Student: The target is a putative membrane-associated oxidoreductase from Thalassobium sp. R2A62, with this sequence: MSDAGTPDRITVGDGVVPEAATPDCEIRASLIRALLLDPDSPLHDKGLRLRGAWITGILDLQGSQYDQDITLSNCRIFEPMLMINARLRGLHLSSCHARGISANNAQFVGSLYLRSGTMVEGEISTRQCSYLWRSANL

The starting minibinder is: GIKYFSQIKKDIIELLKEAKKEGFTETNKKVKLPDHSNYEAKYAVDSDGNILLKVRDLDDPDGEYIIFMLDEDDPDGLVIVGSN

Co-folded model of the target and the binder:
């Protein structure tokens, strides 16, 4: 069933910010990484669009490349997201509870969106990060 | 970087909304984040006329600003659009 009706948004659990790590909403960060980086990935060509997840483990995209947007909505992200030296398009966080974003030396084609009450309880670090669509004239 | 973004997010949004409401700001005009004296903030304007707020933690040895603008699609949202 991996390719059936490739949805442009994946909703787990009730689709709301999860209060507990239940089997229907818990997703390991290593699975997310595999979905983003595997050339045979079943993700929609609009990119990963995930709603309602309890994300465990470190999402480690250091030194990697992903050419579509990453959109997380109503997610709890319990370890830092690591994007050091990564080449990404855009990262959209909406109503998320995150523990950190480390993007030193990253390149974003788009931007980093922190929407709808998204909380980042750890550090946001973007030293020497570039934003290709926005880099002129800053 | 910014270690406690959630503590200053609303202040950043309010400062940007204030400048947008006035329709004007001085480039590099310093502004204070209430109750957060360890942060330095400055207004800026990009080449498209968007009003920006550059924020740096003065206690951070890396010393770079993170550059924010309002999200036109979400009145409670921010976009990180640069670092310098």
């Amino acid at each position: 069933m991996s390719d059936a009706g490739t949805p442009d948004r994946i909703t787990v659990g009730d689709g709301v910010v999860p209060e507990a790590a239940t089997p229907d909403c818990e997703i390991r960060a290593s699975l997310i990484r595999a979905l983003l980086l595997d050339p045979d990935s079943p993700l929609h060509d609009k990119g990963l669009r995930l709603r309602g997840a309890w994300i465990t483990g470190i999402l480690d995209l250091q030194g990697s490349q992903y050419d579509q947007d990453i959109t997380l909505s109503n997610c709890r992200i319990f370890e830092p997201m690591l994007m050091i030296n990564a080449r990404l398009r855009g990262l959209h966080l909406s109503s998320c509870h995150a523990r950190g974003i480390s993007a030193n030396n990253a390149q974003f084609v788009g931007s980093l969106y922190l929407r709808s009450g998204t909380m980042v309880e750890g550090e946001i670090s973007t030293r020497q990060c570039s934003y290709l669509w926005r880099s002129a004239n800053l | 970087g910014i270690k406690y973004f959630s503590q200053i997010k609303k202040d950043i949004i309010e400062l940007l909304k204030e400048a947008k409401k006035e329709g004007f700001t001085e480039t590099n005009k310093k502004v204070k984040l209430p109750d957060h004296s360890n942060y330095e903030a400055k207004y800026a304007v990009d080449s498209d006329g968007n009003i920006l707020l550059k924020v740096r933690d003065l206690d951070d040895p890396d010393g770079e600003y993170i550059i924010f603008m309002l999200d036109e699609d979400d009145p409670d949202g921010l976009v990180i659009v640069g670092s310098n």

Tutor: All structures and binding changes here come from a computational model that judges predicted interfaces, not from measurements.

Student: What does changing the binder's serine 47 to lysine do?

Tutor: Predicted affinity hardly moves, so the parent sequence stays. Either side chain rests against the target's Asn137 from this loop position, and the added charge finds no salt-bridge partner.

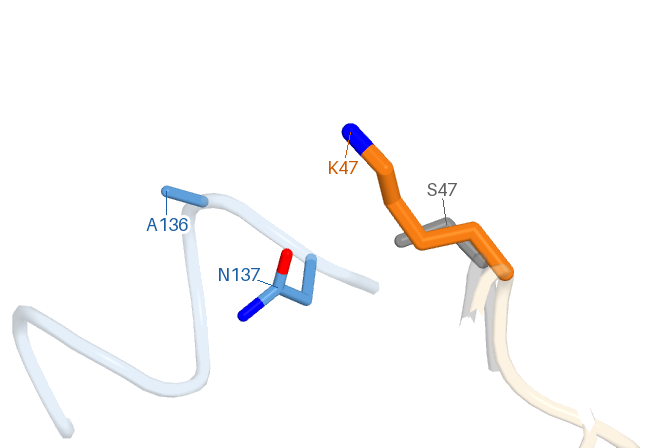
Serine 47 to lysine near Ala136 and Asn137, with the old side chain gray, the new one orange and target residues blue. Throughout, dashed lines are the polar contacts of just the one model drawn; only those that persist from model to model count as bonds in the text.

Student: What about isoleucine 2 to leucine?

Tutor: This is predicted to boost binding, and the variant becomes the parent sequence. Both residues make a backbone hydrogen bond from the binder's opening loop to the target's Ile124, so the contacts don't explain the gain. Leucine branches farther from the backbone and may fit more easily.

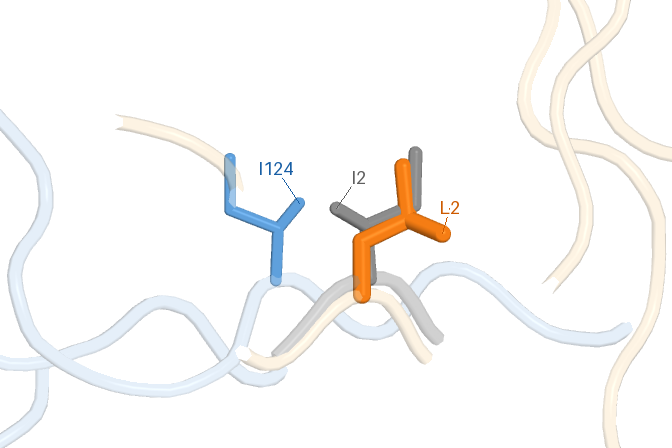
Isoleucine 2 to leucine, with the target's Ile124.

Student: And valine 79 to leucine?

Tutor: Predicted affinity falls, and valine stays. Both pack against the target's Tyr113 from the binder's fifth strand. No contact is lost, but valine's branching next to the backbone generally suits strands, which may matter here.

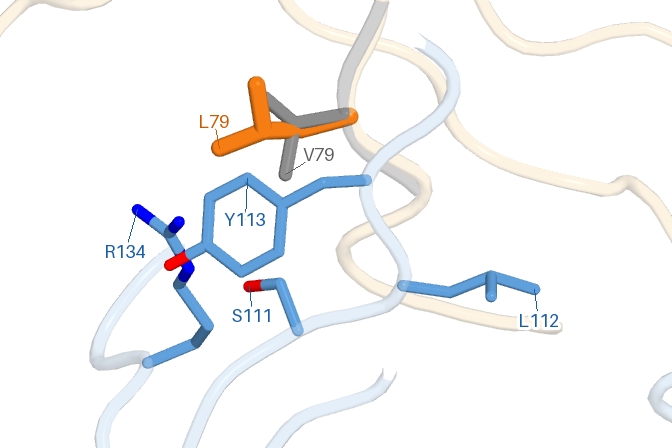
Valine 79 to leucine, with the target's Ser111, Leu112, Tyr113 and Arg134.

Student: How does leucine 78 to proline fare?

Tutor: The modelled interface deteriorates sharply, so the edit is dropped. This strand position keeps a backbone hydrogen bond to the target's Leu114, but binder Ser83 loses one to the target's Thr126. Proline has no amide hydrogen and restricts the backbone, so it probably strains the pairing between the two proteins' strands.

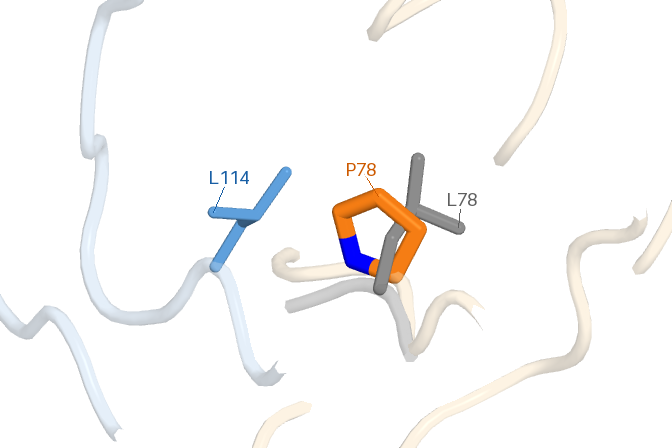
Leucine 78 to proline, with the target's Leu114.

Student: Suppose we combine methionine 69 to glutamate with isoleucine 80 to leucine?

Tutor: The variant is predicted to bind better, and both edits enter the parent sequence. In the fourth strand, methionine only grazes the target's Arg134, whereas glutamate forms a salt bridge with it. Leu80 keeps the backbone bond to the target's Leu112 and the packing against Leu112, Leu114 and Tyr131, and adds a hydrogen bond to Ser111. Either edit could supply the gain.

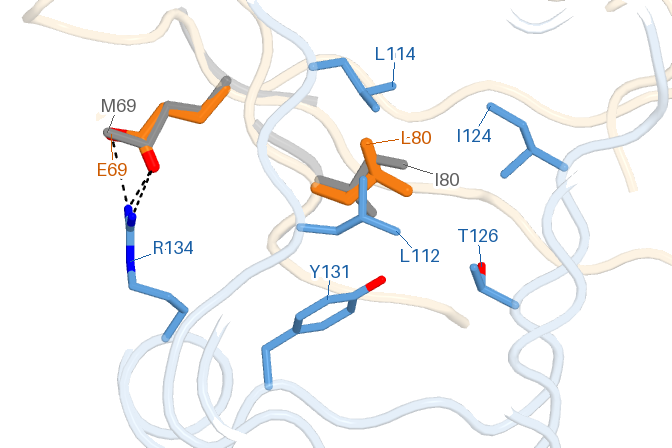
Methionine 69 to glutamate and isoleucine 80 to leucine, with target residues including Leu112, Leu114, Tyr131 and Arg134.

Student: What happens with glutamate 22 to lysine?

Tutor: Predicted binding is about the same, and the parent sequence stands. Neither residue makes a lasting target contact from this part of the first helix, which probably explains why reversing the charge matters so little.

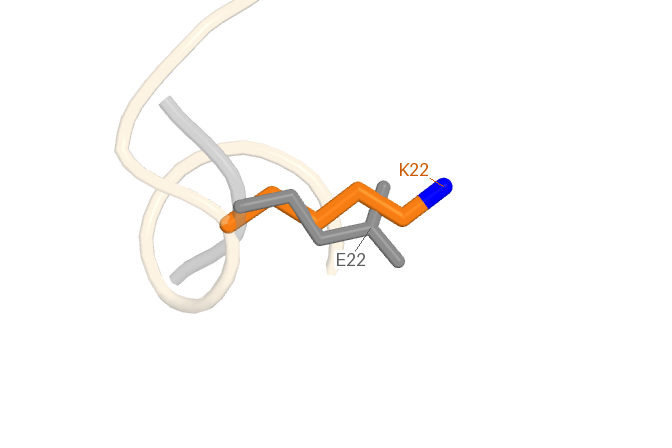
Glutamate 22 to lysine, with no target residue near enough to draw.

Student: And aspartate 71 to serine together with leucine 80 to phenylalanine?

Tutor: Predicted affinity is far lower, and neither edit is kept. Binder Asp71 forms a salt bridge from its loop to the target's Arg115, which the neutral serine scarcely reaches. Phe80 extends its packing to the target's Ile124 and Thr126, while binder Phe5 and Ile66 lose contact with the target's Val120 and Ile124, respectively. This variant alone cannot separate lost charge from crowding.

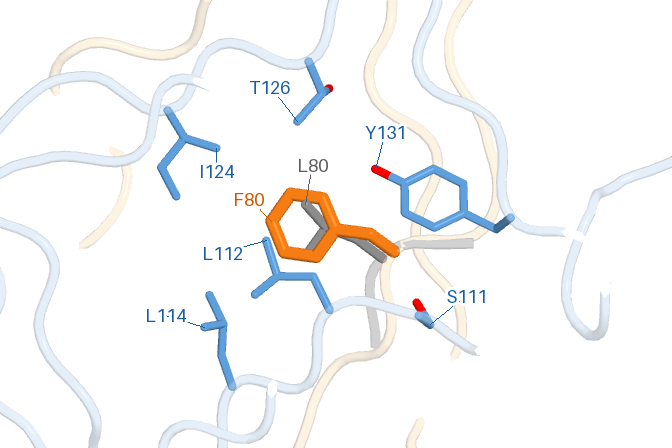
Leucine 80 to phenylalanine, with target residues including Leu112, Leu114, Ile124, Thr126 and Tyr131.

Student: What does serine 6 to glutamate do?

Tutor: Predicted affinity rises, and Glu6 joins the parent sequence. Like serine, it hydrogen-bonds from the first helix to the backbone of the target's Val120, but it also lies against Met119 and Glu121. The longer reach along this target loop plausibly outweighs having another acid nearby.

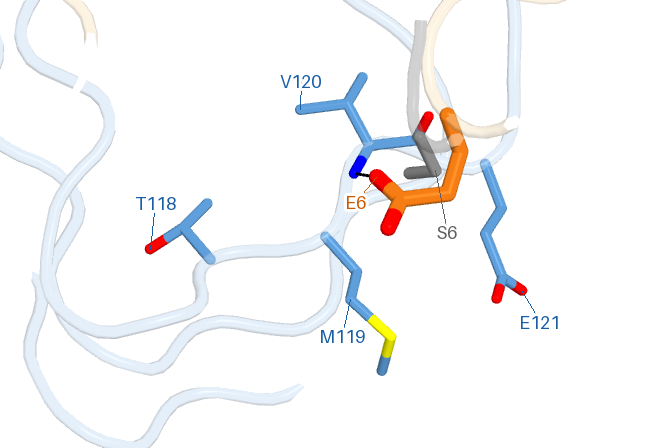
Serine 6 to glutamate, with the target's Thr118, Met119, Val120 and Glu121.

Student: How about phenylalanine 5 to serine with leucine 80 to valine?

Tutor: The pair is predicted to diminish binding greatly and is discarded. From the first helix, Phe5 covers a hydrophobic patch made by the target's Leu114, Val120 and Ile124, while serine holds no stable contact. The shorter Val80 also loses the target's Leu114. Both edits strip nonpolar packing, so either could contribute.

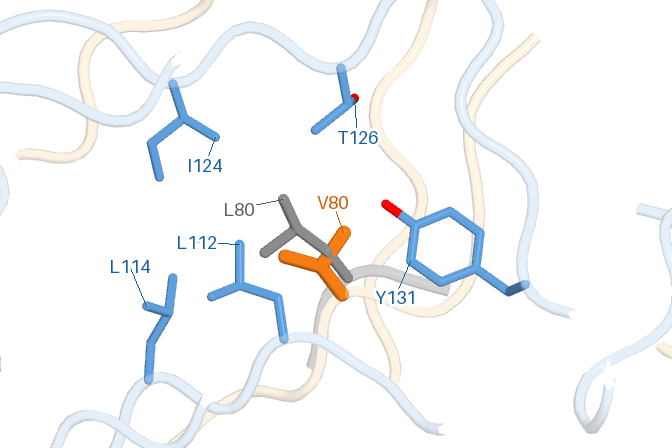
Leucine 80 to valine, with the target's Leu112, Leu114, Ile124, Thr126 and Tyr131.

Student: And leucine 2 to phenylalanine with glutamate 64 to aspartate?

Tutor: This variant is predicted to bind worse, leaving the parent sequence in place. Phe2 keeps the backbone bond to the target's Ile124. Asp64, like the glutamate in that loop, lies against the target's Arg127 and hydrogen-bonds to the backbone of Gln128. Binder Ile66 loses its packing on the target's Ile124, but the contacts don't show which edit is responsible.

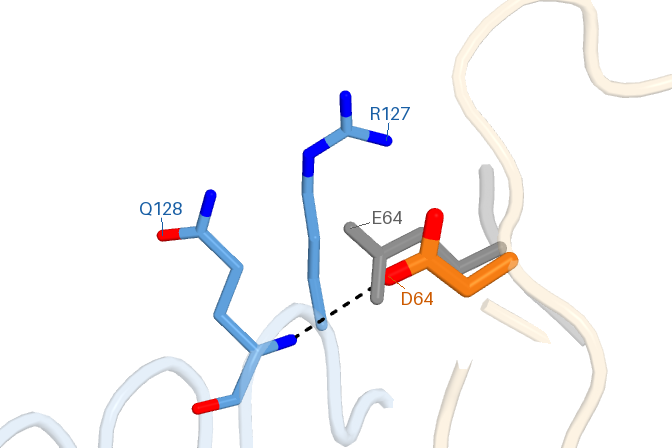
Glutamate 64 to aspartate, with the target's Arg127 and Gln128.

Student: What about lysine 9 to asparagine with glutamate 64 to tryptophan?

Tutor: Predicted affinity drops steeply, and both edits are set aside. Lys9 reaches from the first helix to hydrogen-bond with the backbone of the target's Thr118, which the shorter asparagine only brushes. Trp64 packs against the target's Arg127 and Gln128, but gives up the hydrogen bond to Gln128 and the negative charge beside Arg127. Either set of losses could matter.

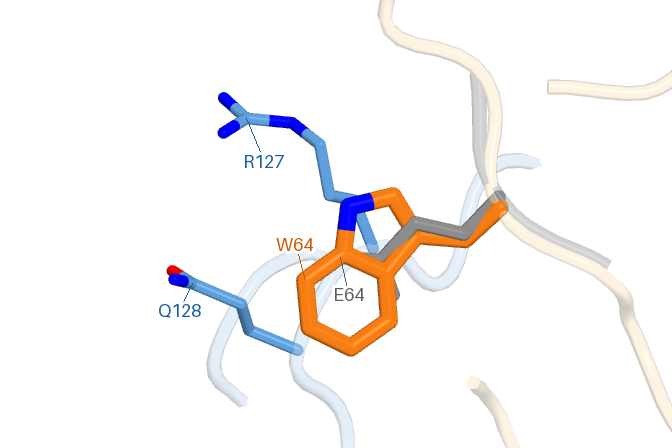
Glutamate 64 to tryptophan, with the target's Arg127 and Gln128.

Student: What comes of serine 47 to glutamate?

Tutor: The modelled interface is about as good as before, and serine stays. In the current parent sequence it hydrogen-bonds to the backbone of the target's Asn137, whereas glutamate makes only glancing contact. With either charge tolerated, this position seems to contribute little.

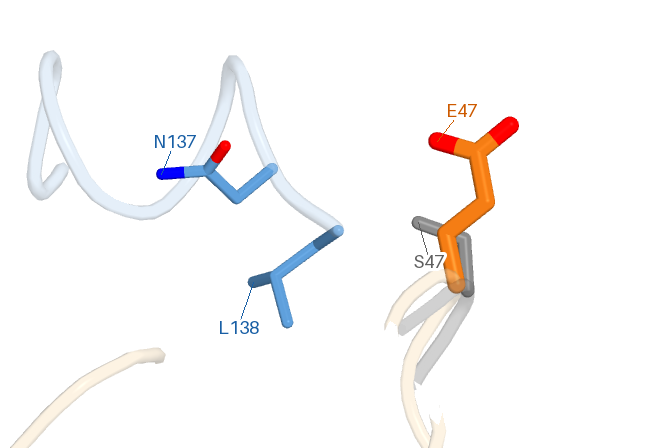
Serine 47 to glutamate, with the target's Asn137 and Leu138.

Student: And leucine 80 to phenylalanine by itself?

Tutor: Predicted affinity holds level, so leucine remains. The ring keeps leucine's contacts and adds packing against the target's Ile124 and Thr126, without net benefit. Since it fits, losing Asp71 is the likelier cause of the earlier paired drop, although that variant also lacked Glu6.

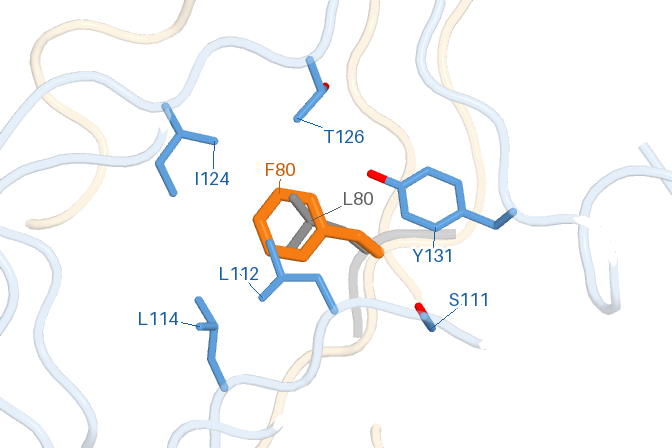
Leucine 80 to phenylalanine, with target residues including Leu112, Leu114, Ile124, Thr126 and Tyr131.

Student: What does aspartate 71 to glutamate do?

Tutor: It leaves predicted binding essentially unchanged and is not adopted. Both acids pack against the target's Arg115 and form a salt bridge with it, suggesting that charge matters more than length here.

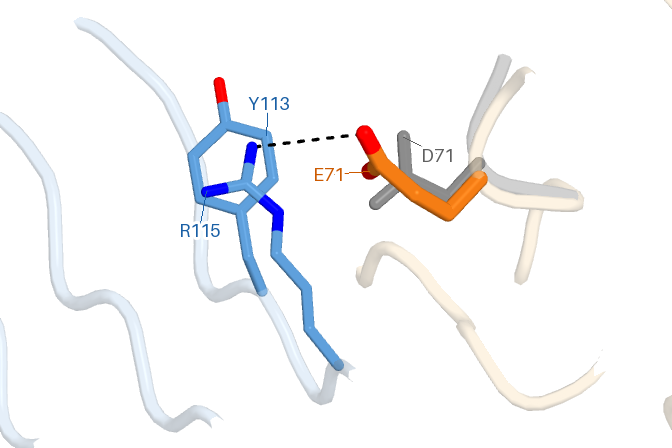
Aspartate 71 to glutamate, with the target's Tyr113 and Arg115.

Student: How does aspartate 74 to glutamate fare with leucine 80 to alanine?

Tutor: The modelled interface deteriorates, so neither carries forward. Glu74 still rests against the target's Arg115 from its loop, though its hydrogen bond shifts from the backbone of Ser116 to the side chain. Ala80, like valine, loses the target's Leu114. An underfilled hydrophobic site is a plausible cause, but neither edit is isolated.

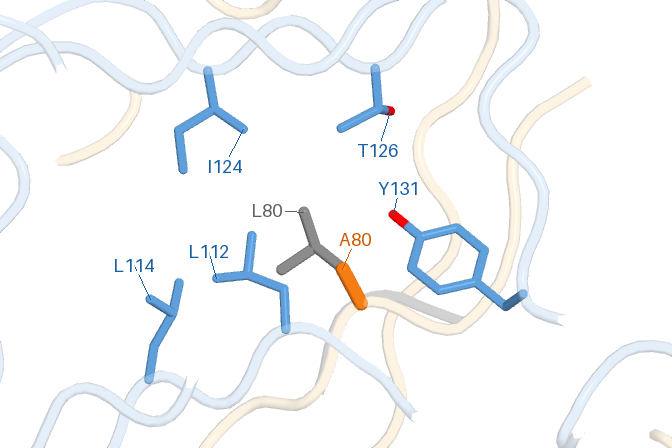
Leucine 80 to alanine, with the target's Leu112, Leu114, Ile124, Thr126 and Tyr131.

Student: And phenylalanine 5 to serine alone?

Tutor: It is predicted to bind much worse, and phenylalanine stays. Packing against the target's Leu114, Val120 and Ile124 vanishes at this position. Binder Tyr4 moves onto that patch, while binder Gly1 and Glu6 lose hydrogen bonds to the target. Phe5 thus appears to anchor this end of the binder, and its loss could by itself account for the earlier drop alongside Val80.

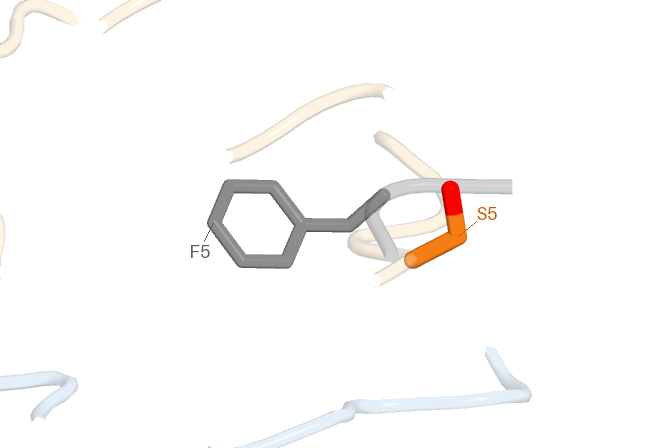
Phenylalanine 5 to serine, with the old binder laid onto the new pose and no target residue near enough to draw.

Student: What about glutamate 69 to aspartate?

Tutor: Predicted affinity is much the same, and the parent sequence keeps glutamate. The shorter acid still forms the salt bridge with the target's Arg134. Binder Asp46 loses its own bridge to that arginine, with no evident net cost.

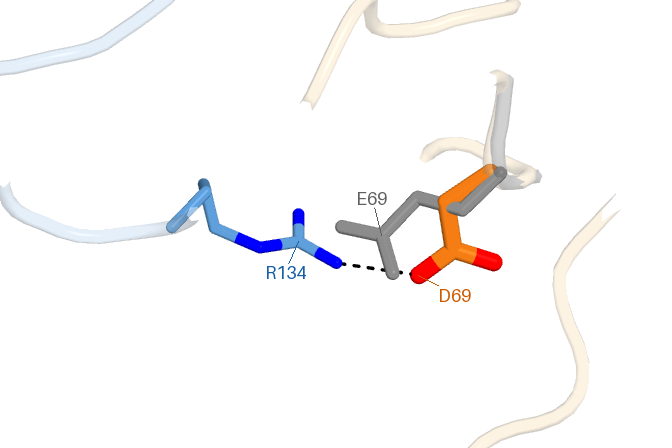
Glutamate 69 to aspartate, with the target's Arg134.

Student: And leucine 2 to asparagine?

Tutor: Predicted affinity falls a long way, so leucine stays. The backbone bond to the target's Ile124 survives, but binder Gly1 and Glu64 lose hydrogen bonds to the target's Glu123 and Gln128, respectively. Asparagine is close to leucine in size but polar, so a nonpolar side chain may help seat this loop.

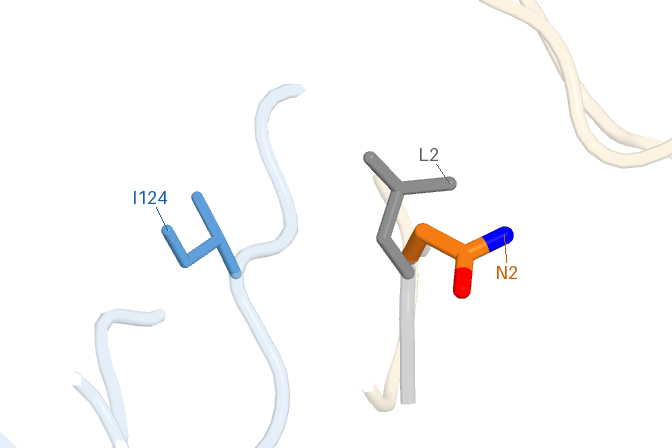
Leucine 2 to asparagine, with the target's Ile124.

Student: Which design is best overall?

Tutor: The one carrying isoleucine 2 to leucine, serine 6 to glutamate, methionine 69 to glutamate and isoleucine 80 to leucine. It is predicted to bind far better than the start, with a confidently modelled interface.

Its sequence is: GLKYFEQIKKDIIELLKEAKKEGFTETNKKVKLPDHSNYEAKYAVDSDGNILLKVRDLDDPDGEYIIFELDEDDPDGLVLVGSN

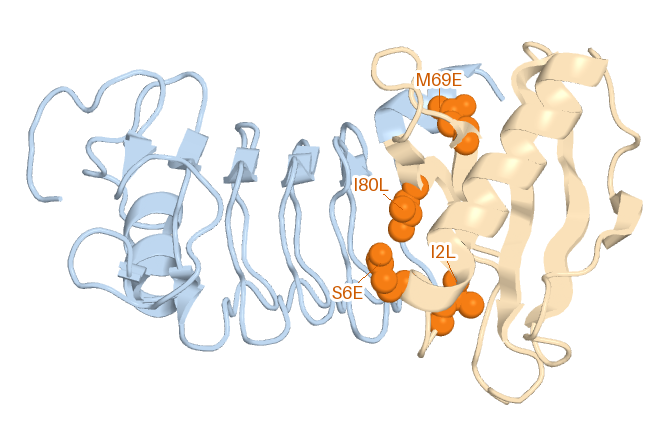
The whole final complex, with the target pale blue, the binder pale orange and side chains that differ from the start as orange spheres.

Student: So what does this target want from a binder?

Tutor: The predictions favor a binder strand that pairs through Leu78 and Leu80 with the target's Leu114 and Leu112, with valine at 79 against the target's Tyr113. They favor hydrophobic cover for the target's Leu114, Val120 and Ile124 from binder Phe5, supported by leucine or phenylalanine at 80 and leucine at 2.

Around that core, they favor glutamate at binder position 6 along the target's Val120 loop, and either acid at 69 and 71, facing the target's Arg134 and Arg115. Binder Lys9 and Glu64 seem worth keeping for their hydrogen bonds, while positions 22 and 47 tolerate the changes tried.

The predictions disfavor proline at 78, leucine at 79, serine at 5 and asparagine at 2. Shrinking position 80 or removing the charge at 71 also looks risky, though that evidence comes only from paired edits.